# Tuning a minibinder against a putative pre-16S rRNA nuclease

The target, a putative pre-16S rRNA nuclease from Flavobacteriales: MNILVGLDYGKVRCGIAISDPNHMIASPHKTVNNNLLIDSLVEINNEYGISKLIVGLPKKMNNQIFDLEHEIQSVIKRIKKSIPSIIIERVDERFTSKISKYFLNASSHKQKNRRNKENLDKISASLILQTYIDKK

The starting design, a 69-residue minibinder: MDPEEMERRFRERLKKYGIPEDKWASYFVILLLVYLYALEAKDGEGKVSIDEVLEEFDRRVEEILRRAQ

The predicted pose of the binder on its target:
């Protein structure tokens, strides 16, 4: 297993980031529909080898966050069945709301519309992964 | 802090470092983290300047480039 993978899990879409082989920098990789997540991770594992999957830990305290975490725990079990050697670690998503504020407060013009909707999930996954890398 | 100013100065730096454009998104994530860490460190005491963020960003980019050799 040679790269790290970051996951920003969503009920509709999931953001995926991958690291370089030296585990120095996270790169946005792709956004996939939720129902394709496990197939996508298997494909990444076949191509690169996954050393660890870093999964965001949602920030707390409403019913939708509790439901999302229950889904995350369930999908983790299915990922482990599909990739039995995978090591899964959790990182606090403390920056997700600050990222949203940053993009919302970037009030200049139309450039943000095209990138923001498609790229936010990948950027969030990259932030999750880079936060893990920075801890080491 | 002005996100457009930060983005412009970010792009100029990546060109100076010779980083290919297909890798700029990864370095943008680093810039965001540097900003967010600085904001966290100063939540009760001060504001975060563009110069402070870019100085730490430069340090991290230079270390990444050094270790890639």
């Amino acid at each position: 297993m040679n790269i790290l993978v970051g996951l920003d899990y969503g009920k509709v879409r999931c953001g995926i980031a991958i690291s370089d082989p030296n585990h120095m920098i996270a790169s946005p990789h792709k956004t996939v529909n939720n129902n394709l997540l496990i197939d996508s991770l298997v494909e990444i594992n076949n191509e690169y080898g996954i050393s660890k999957l870093i999964v965001g830990l949602p920030k707390k305290m409403n019913n939708q966050i509790f439901d999302l975490e229950h889904e995350i725990q369930s999908v983790i079990k299915r990922i482990k069945k599909s990739i039995p050697s995978i090591i899964i670690e959790r990182v606090d998503e403390r920056f997700t709301s600050k990222i949203s504020k940053y993009f919302l407060n970037a009030s200049s013009h139309k450039q943000k519309n095209r990138r923001n909707k498609e790229n936010l999930d990948k950027i969030s996954a990259s932030l999750i992964l880079q936060t893990y890398i920075d801890k080491k | 802090m002005d996100p457009e100013e930060m983005e412009r100065r970010f792009r100029e730096r990546l060109k100076k470092y010779g980083i290919p454009e297909d890798k700029w998104a990864s370095y943008f994530v680093i810039l965001l983290l540097v900003y967010l860490y600085a904001l966290e460190a100063k939540d009760g005491e001060g504001k975060v300047s563009i110069d402070e963020v870019l100085e730490e960003f430069d340090r991290r980019v230079e270390e990444i480039l050094r270790r890639a050799q």

The site on the target combined a helical surface (F95, K98, I99, Y102, F103, A106, I123, S126, L127, Q130, T131, D134), a short strand (A26 to P28) and loop residues N22, M24, I25 and R94. The binder laid its second helix across this surface, with smaller contributions from its first and third.

All structures and binding effects described here were computed, not observed. Each step altered the current lead, initially the starting design, and was compared with it.

## Step 1: S26->A

With S26->A in place, predicted binding was about the same as for the current lead, which was retained. The binder's serine had hydrogen-bonded to the target's S27 and the backbone of its A26. Alanine lost those bonds but still touched the target's I25 and S27, suggesting that the hydroxyl contributed little overall.

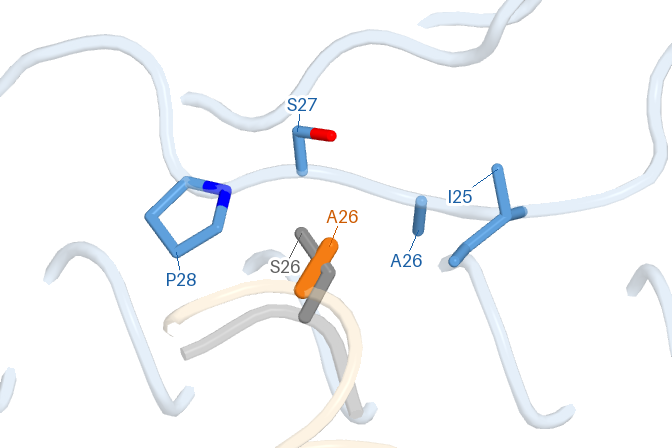
S26->A beside target residues I25 to P28, with the old side chain gray, the new one orange and the target's residues blue. Throughout, dashed lines are the polar contacts of just the one model drawn; the text counts only contacts that most of the models share.

## Step 2: V29->I

After V29->I, the binder was predicted to hold the target more loosely, so the lead stood. Both side chains, in the second helix, met the target's S126, L127 and Q130. The contacts offer no explanation, though the extra carbon may have crowded a snug space.

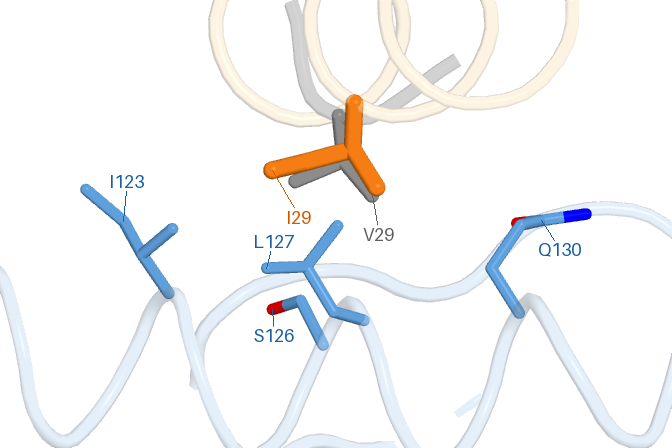
V29->I with target residues I123, S126, L127 and Q130.

## Step 3: Y27->R, V29->I and L33->Y

When Y27->R, V29->I and L33->Y went in together, predicted affinity fell sharply. The binder's Y27 had rested on the target's I25, and its V29 and L33 on the surface around the target's L127. The variant could not be placed reliably and was dropped. V29->I had been unfavorable alone, but each substitution's share here was unknown.

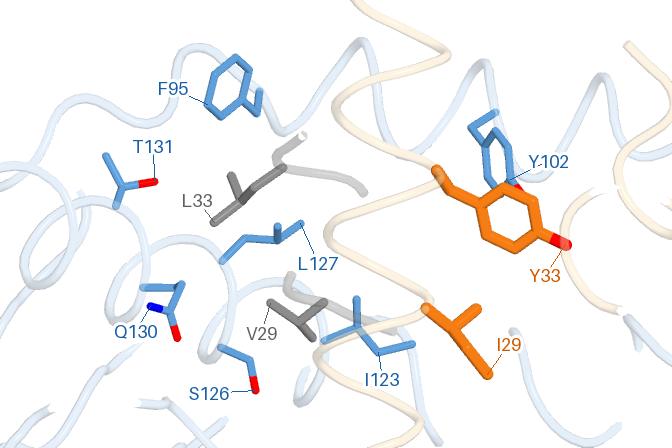
L33->Y and V29->I laid onto the earlier design's pose, near target residues F95, L127 and Q130.

## Step 4: L33->N

L33->N gave weaker predicted binding than the current lead and was not kept. Leucine had reached the target's F95, L127 and Q130, whereas asparagine touched only Q130. The binder's Y37 also lost its hydrogen bond to the target's D134. A short, polar amide probably made a poor partner for this largely hydrophobic patch.

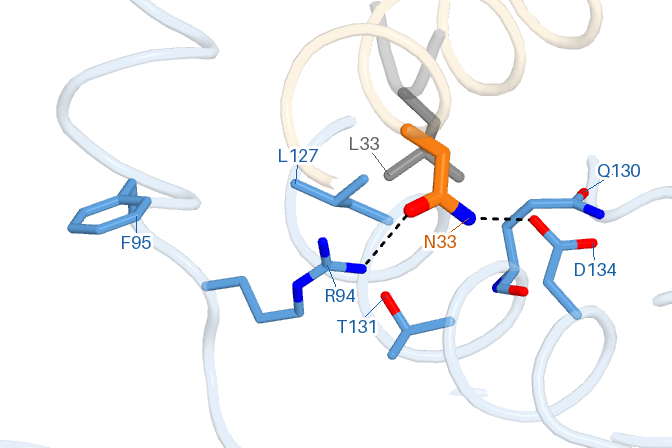
L33->N among target residues F95, L127, Q130 and D134.

## Step 5: E4->Q

After E4->Q, the modelled binder held on about as tightly as the lead, which stayed. Neither side chain at this first-helix position made lasting contact with the target, so removing the charge apparently mattered little.

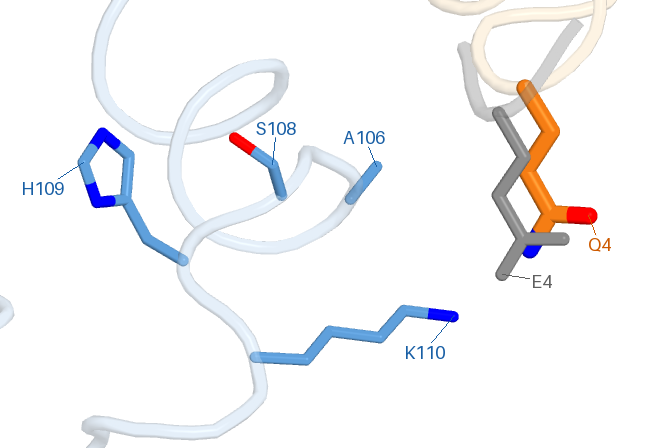
E4->Q with target residues A106, S108, H109 and K110.

## Step 6: L33->M

With L33->M, predicted affinity held, and leucine remained in the lead. Methionine preserved the contacts with the target's F95, L127 and Q130 and added T131, while the binder's S26 lost its bond to the target's backbone. Read alongside asparagine, this suggested that position 33 needed hydrophobic reach more than leucine's exact shape.

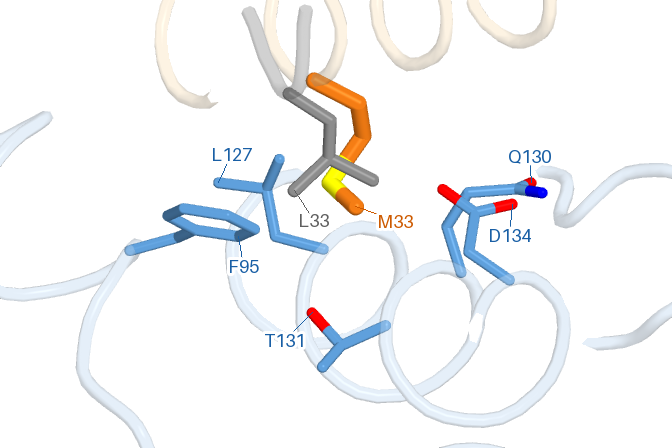
L33->M among target residues F95, L127, Q130 and T131.

## Step 7: Y27->W, L32->F and R60->A

With Y27->W, L32->F and R60->A in place, predicted binding was far weaker, and the variant was discarded. The original residues had engaged the target's I25, Y102 and D134, respectively. No dependable complex emerged, so the effects of enlarging two side chains and removing a salt bridge could not be separated.

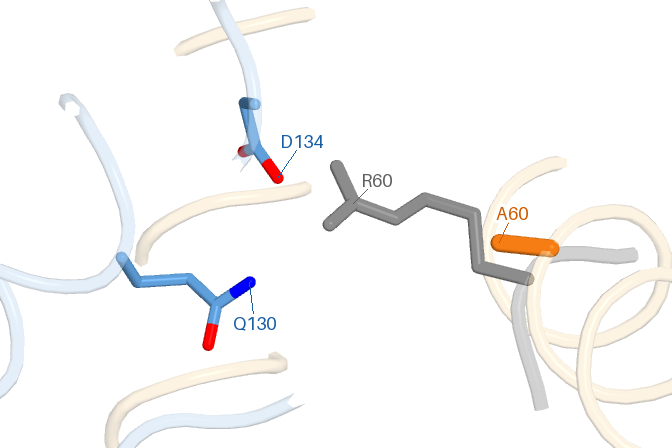
R60->A laid onto the earlier design's pose, with target residues Q130 and D134.

## Step 8: R60->A

After R60->A alone, the binder was expected to grip more loosely than the lead, so arginine stayed. From the third helix it had formed a salt bridge with the target's D134. Alanine made no persistent contact, and the binder's Y37 lost its hydrogen bond to the same aspartate. Arginine may therefore have steadied a small polar network.

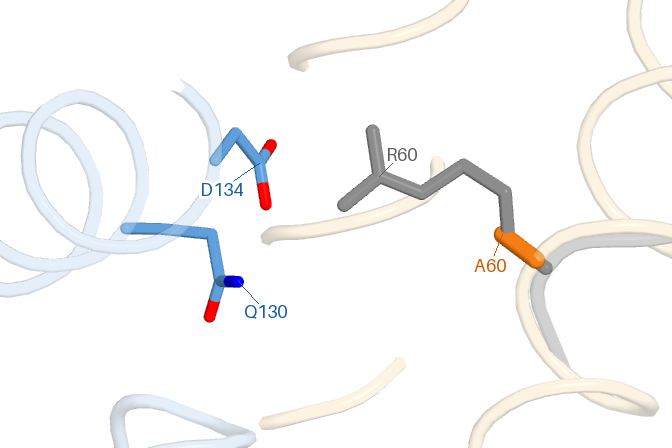
R60->A opposite target residues Q130 and D134.

## Step 9: L36->F

When L36->F went into the second helix, predicted affinity rose, and this variant became the current lead. Leucine had touched the target's F95, K98 and I99. Phenylalanine kept these and also reached Y102. Its broad ring probably covered more of the hydrophobic surface between the target's aromatic residues.

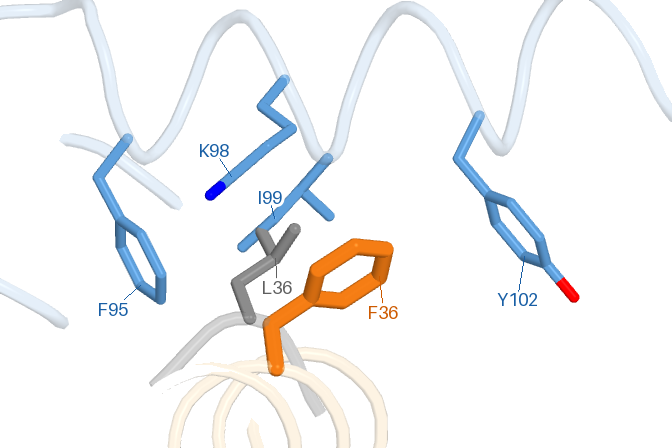
L36->F with target residues F95, K98, I99 and Y102.

## Step 10: A25->L, Y27->R and F36->L

A25->L, Y27->R and F36->L together made predicted binding far weaker, and F36 stayed in the lead. Besides undoing the previous gain, they put bulk where the binder met the target's P28, and charge where it met I25. Without a trustworthy placement, the loss could not be apportioned.

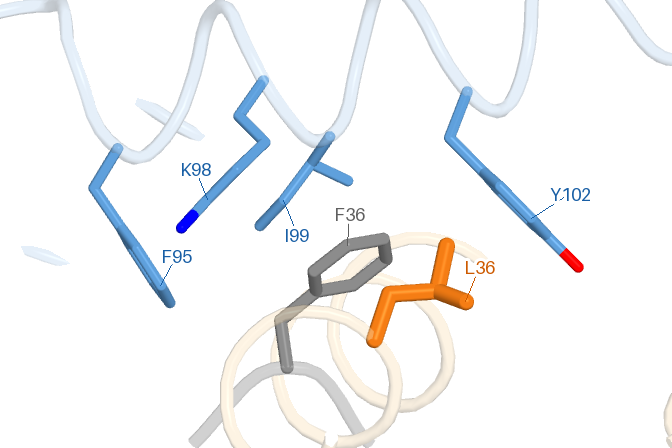
F36->L laid onto the earlier design's pose, with target residues F95, K98, I99 and Y102.

## Step 11: V29->N

After V29->N, the modelled binder held on much more loosely, so valine was retained. In the current lead it touched the target's I123, S126, L127 and Q130. Asparagine hydrogen-bonded to S126 but otherwise kept only L127, and the binder's A25 and F36 lost contact with the target's P28 and Y102, respectively. The new bond apparently could not repay the lost packing. With isoleucine also disfavored, this position seemed to need a compact, nonpolar side chain.

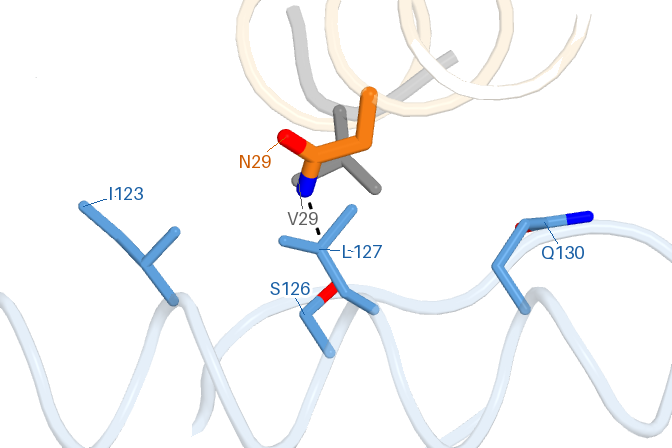
V29->N with target residues I123, S126, L127 and Q130.

## Step 12: R67->I

With R67->I near the end of the third helix, predicted affinity fell, and the lead was unchanged. Arginine had lain against the target's M24, and isoleucine touched both M24 and N22. Elsewhere, some contacts formed, but the binder's V29 lost the target's I123, and its Y37 lost the hydrogen bond to the target's D134. Those distant losses may have outweighed the gains.

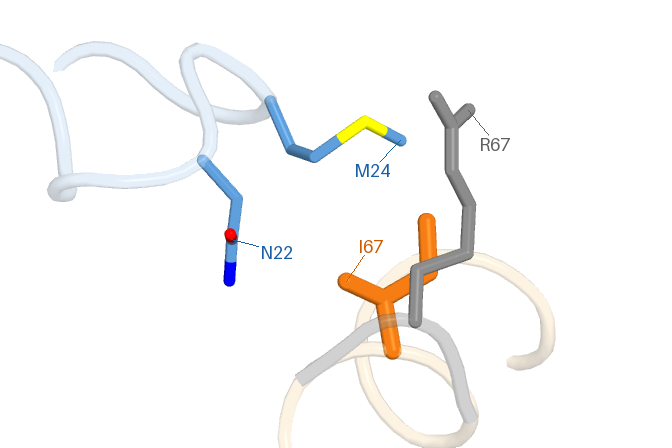
R67->I beside target residues N22 and M24.

## Step 13: Y27->M

With Y27->M in place, predicted binding was weaker than for the lead, so tyrosine stayed. Methionine still touched the target's I25. Despite gains elsewhere, however, the binder's S26 lost packing against the target's I25 and S27, and its V29 against I123. The rigid ring may have helped seat this end of the second helix.

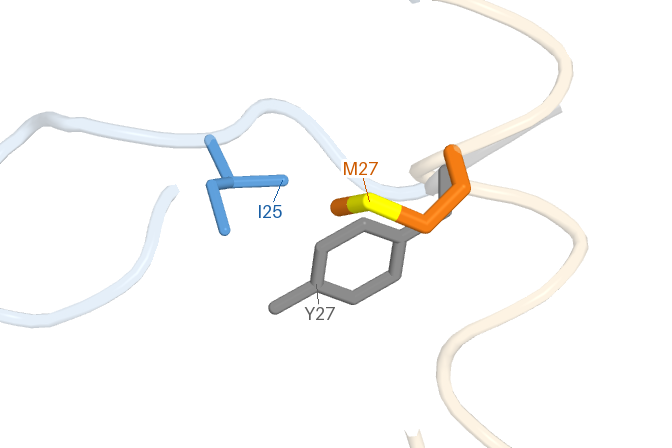
Y27->M beside the target's I25.

## Step 14: A25->Y, S26->F and R67->M

After A25->Y, S26->F and R67->M, the binder was predicted to hold on far more loosely, and the variant was set aside. The binder's small A25 and S26 had sat against the target's strand, and its R67 against the target's M24. Aromatic rings might not fit beside that strand, but this was conjecture, since no substitution was isolated and the binding arrangement was uncertain.

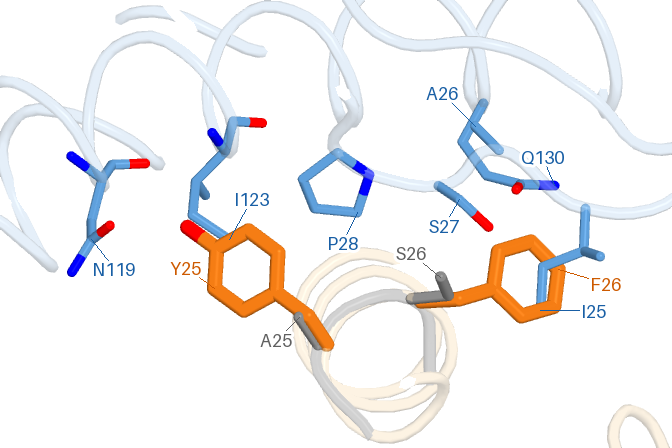
A25->Y and S26->F laid onto the earlier design's pose, near target residues I25 to P28.

## Step 15: P3->V, V34->T and L39->E

When P3->V, V34->T and L39->E went in, predicted affinity rose, and all three entered the current lead. In the first helix, proline had only grazed the target's Y102, whereas valine rested against Y102 and A106. In the second, E39 formed a salt bridge with the target's K98, where leucine had made no sustained contact. Position 34 stayed clear of the target before and after.

The binder's M6, E7 and F28 also engaged the target's Y102, while its F36 lost that contact and its L32 lost the target's I99. Closer first-helix packing and the new charge pair were both plausible contributors, but no substitution could be credited individually.

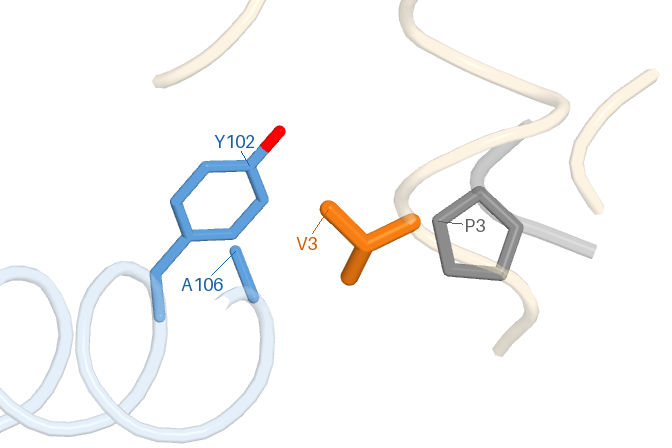
P3->V with target residues Y102 and A106.

## Step 16: E40->D

E40->D weakened predicted binding and was not carried forward. Both acids, late in the second helix, paired with the target's R94 and touched F95. With aspartate, however, the binder's M6 and E7 lost the target's Y102, and its F28 lost I123. Keeping the salt bridge with a shorter side chain may have shifted the binder.

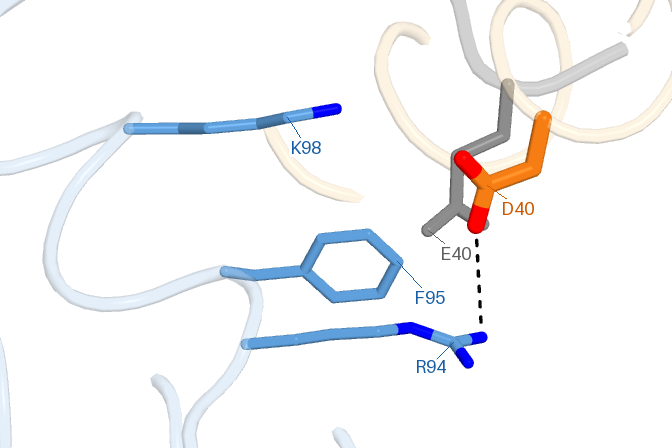
E40->D with target residues R94, F95 and K98.

## Step 17: Y37->R

After Y37->R, the binder was expected to hold on more loosely, so the lead stood. Tyrosine had lain against the target's F95 and D134 and hydrogen-bonded to the latter. Arginine made a salt bridge with D134 but gave up F95, and the binder's F28 and V29 lost some packing. Tyrosine probably suited this spot because it served a hydrophobic and a polar neighbor at once.

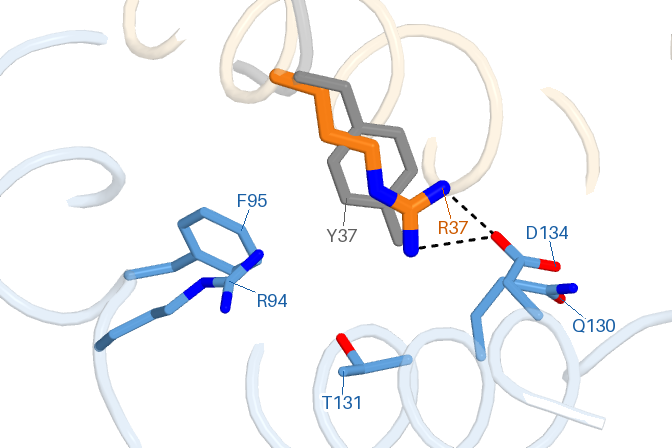
Y37->R with target residues R94, F95 and D134.

## Step 18: L32->M, Y37->L and R60->M

With L32->M, Y37->L and R60->M, predicted affinity dropped steeply, and none was kept. The binder's M32 touched the target's I99 as well as Y102. Its L37 retained only the target's F95, and its M60 merely brushed D134. Losing both polar partners of that aspartate was a likely cause, consistent with step 8, although these substitutions were not tested separately.

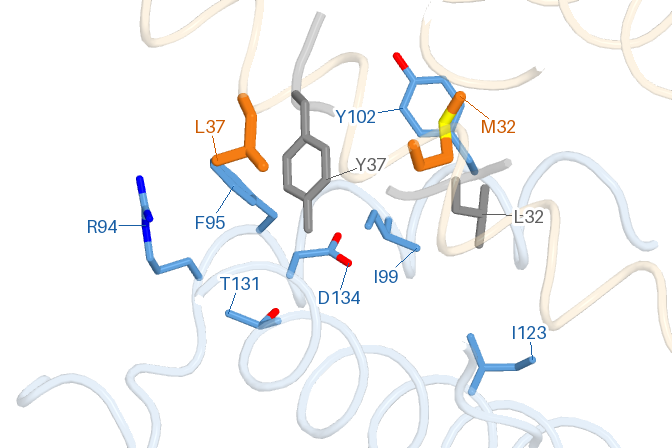
Y37->L and L32->M with target residues F95, I99, Y102 and D134.

## Step 19: E7->F

With E7->F in the first helix, predicted binding was weaker than for the current lead, so glutamate stayed. It had hydrogen-bonded to the target's Y102, whereas phenylalanine touched A106 instead. The binder's M6 and F28 also lost Y102, though its F36 regained it. Contact with a small alanine apparently did not compensate.

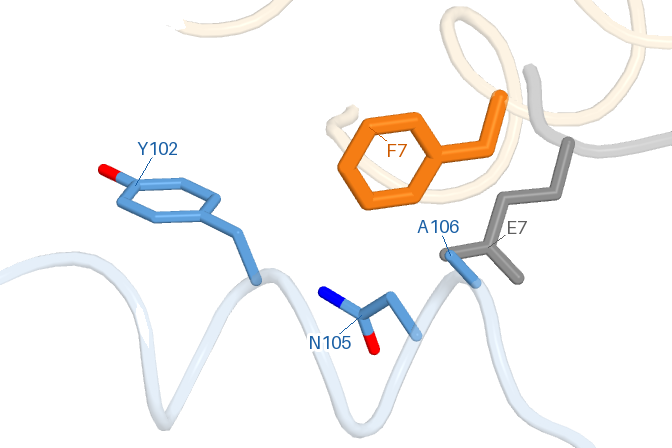
E7->F with target residues Y102, N105 and A106.

## The final design

The best design overall came from step 15 and carried P3->V, V34->T, L36->F and L39->E. It was predicted to bind far better than the starting design, with a confidently modelled interface.

Its sequence: MDVEEMERRFRERLKKYGIPEDKWASYFVILLLTYFYAEEAKDGEGKVSIDEVLEEFDRRVEEILRRAQ

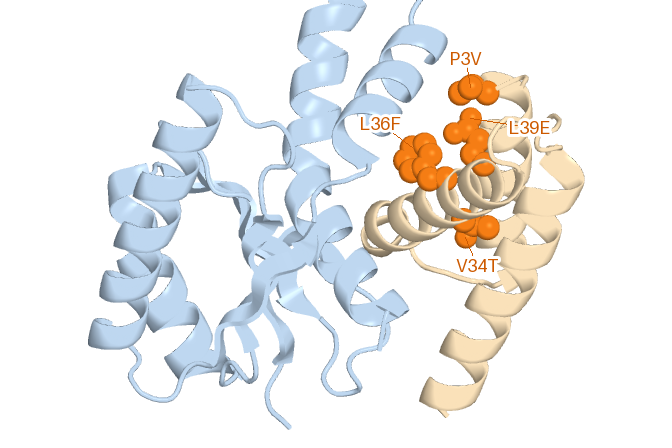
The final complex, with the target pale blue, the binder pale orange and side chains that differ from the start as orange spheres.

## What this target wants from a binder

The predictions favored a hydrophobic core along the binder's second helix: compact valine at 29 against the target's S126 and L127, leucine or methionine at 33 against F95 and L127, and phenylalanine at 36 against F95 and I99. Tyrosine at 27 was preferred to methionine beside the target's I25.

Around that core, they favored binder residues Y37 and R60 for the target's D134, glutamate at 40 for R94, glutamate at 7 for Y102, and arginine over isoleucine at 67 beside M24. The binder's V3 and E39 met the target's Y102 and K98, respectively, but were supported only as a package with T34.

The predictions argued against asparagine at 29 or 33, isoleucine at 29, shortening E40, and stripping the target's D134 of its partners. Bulky residues at binder positions 25 and 26 were suspect, though tested only in combinations. A new hydrogen bond or salt bridge was not predicted to help when it came at the expense of core packing.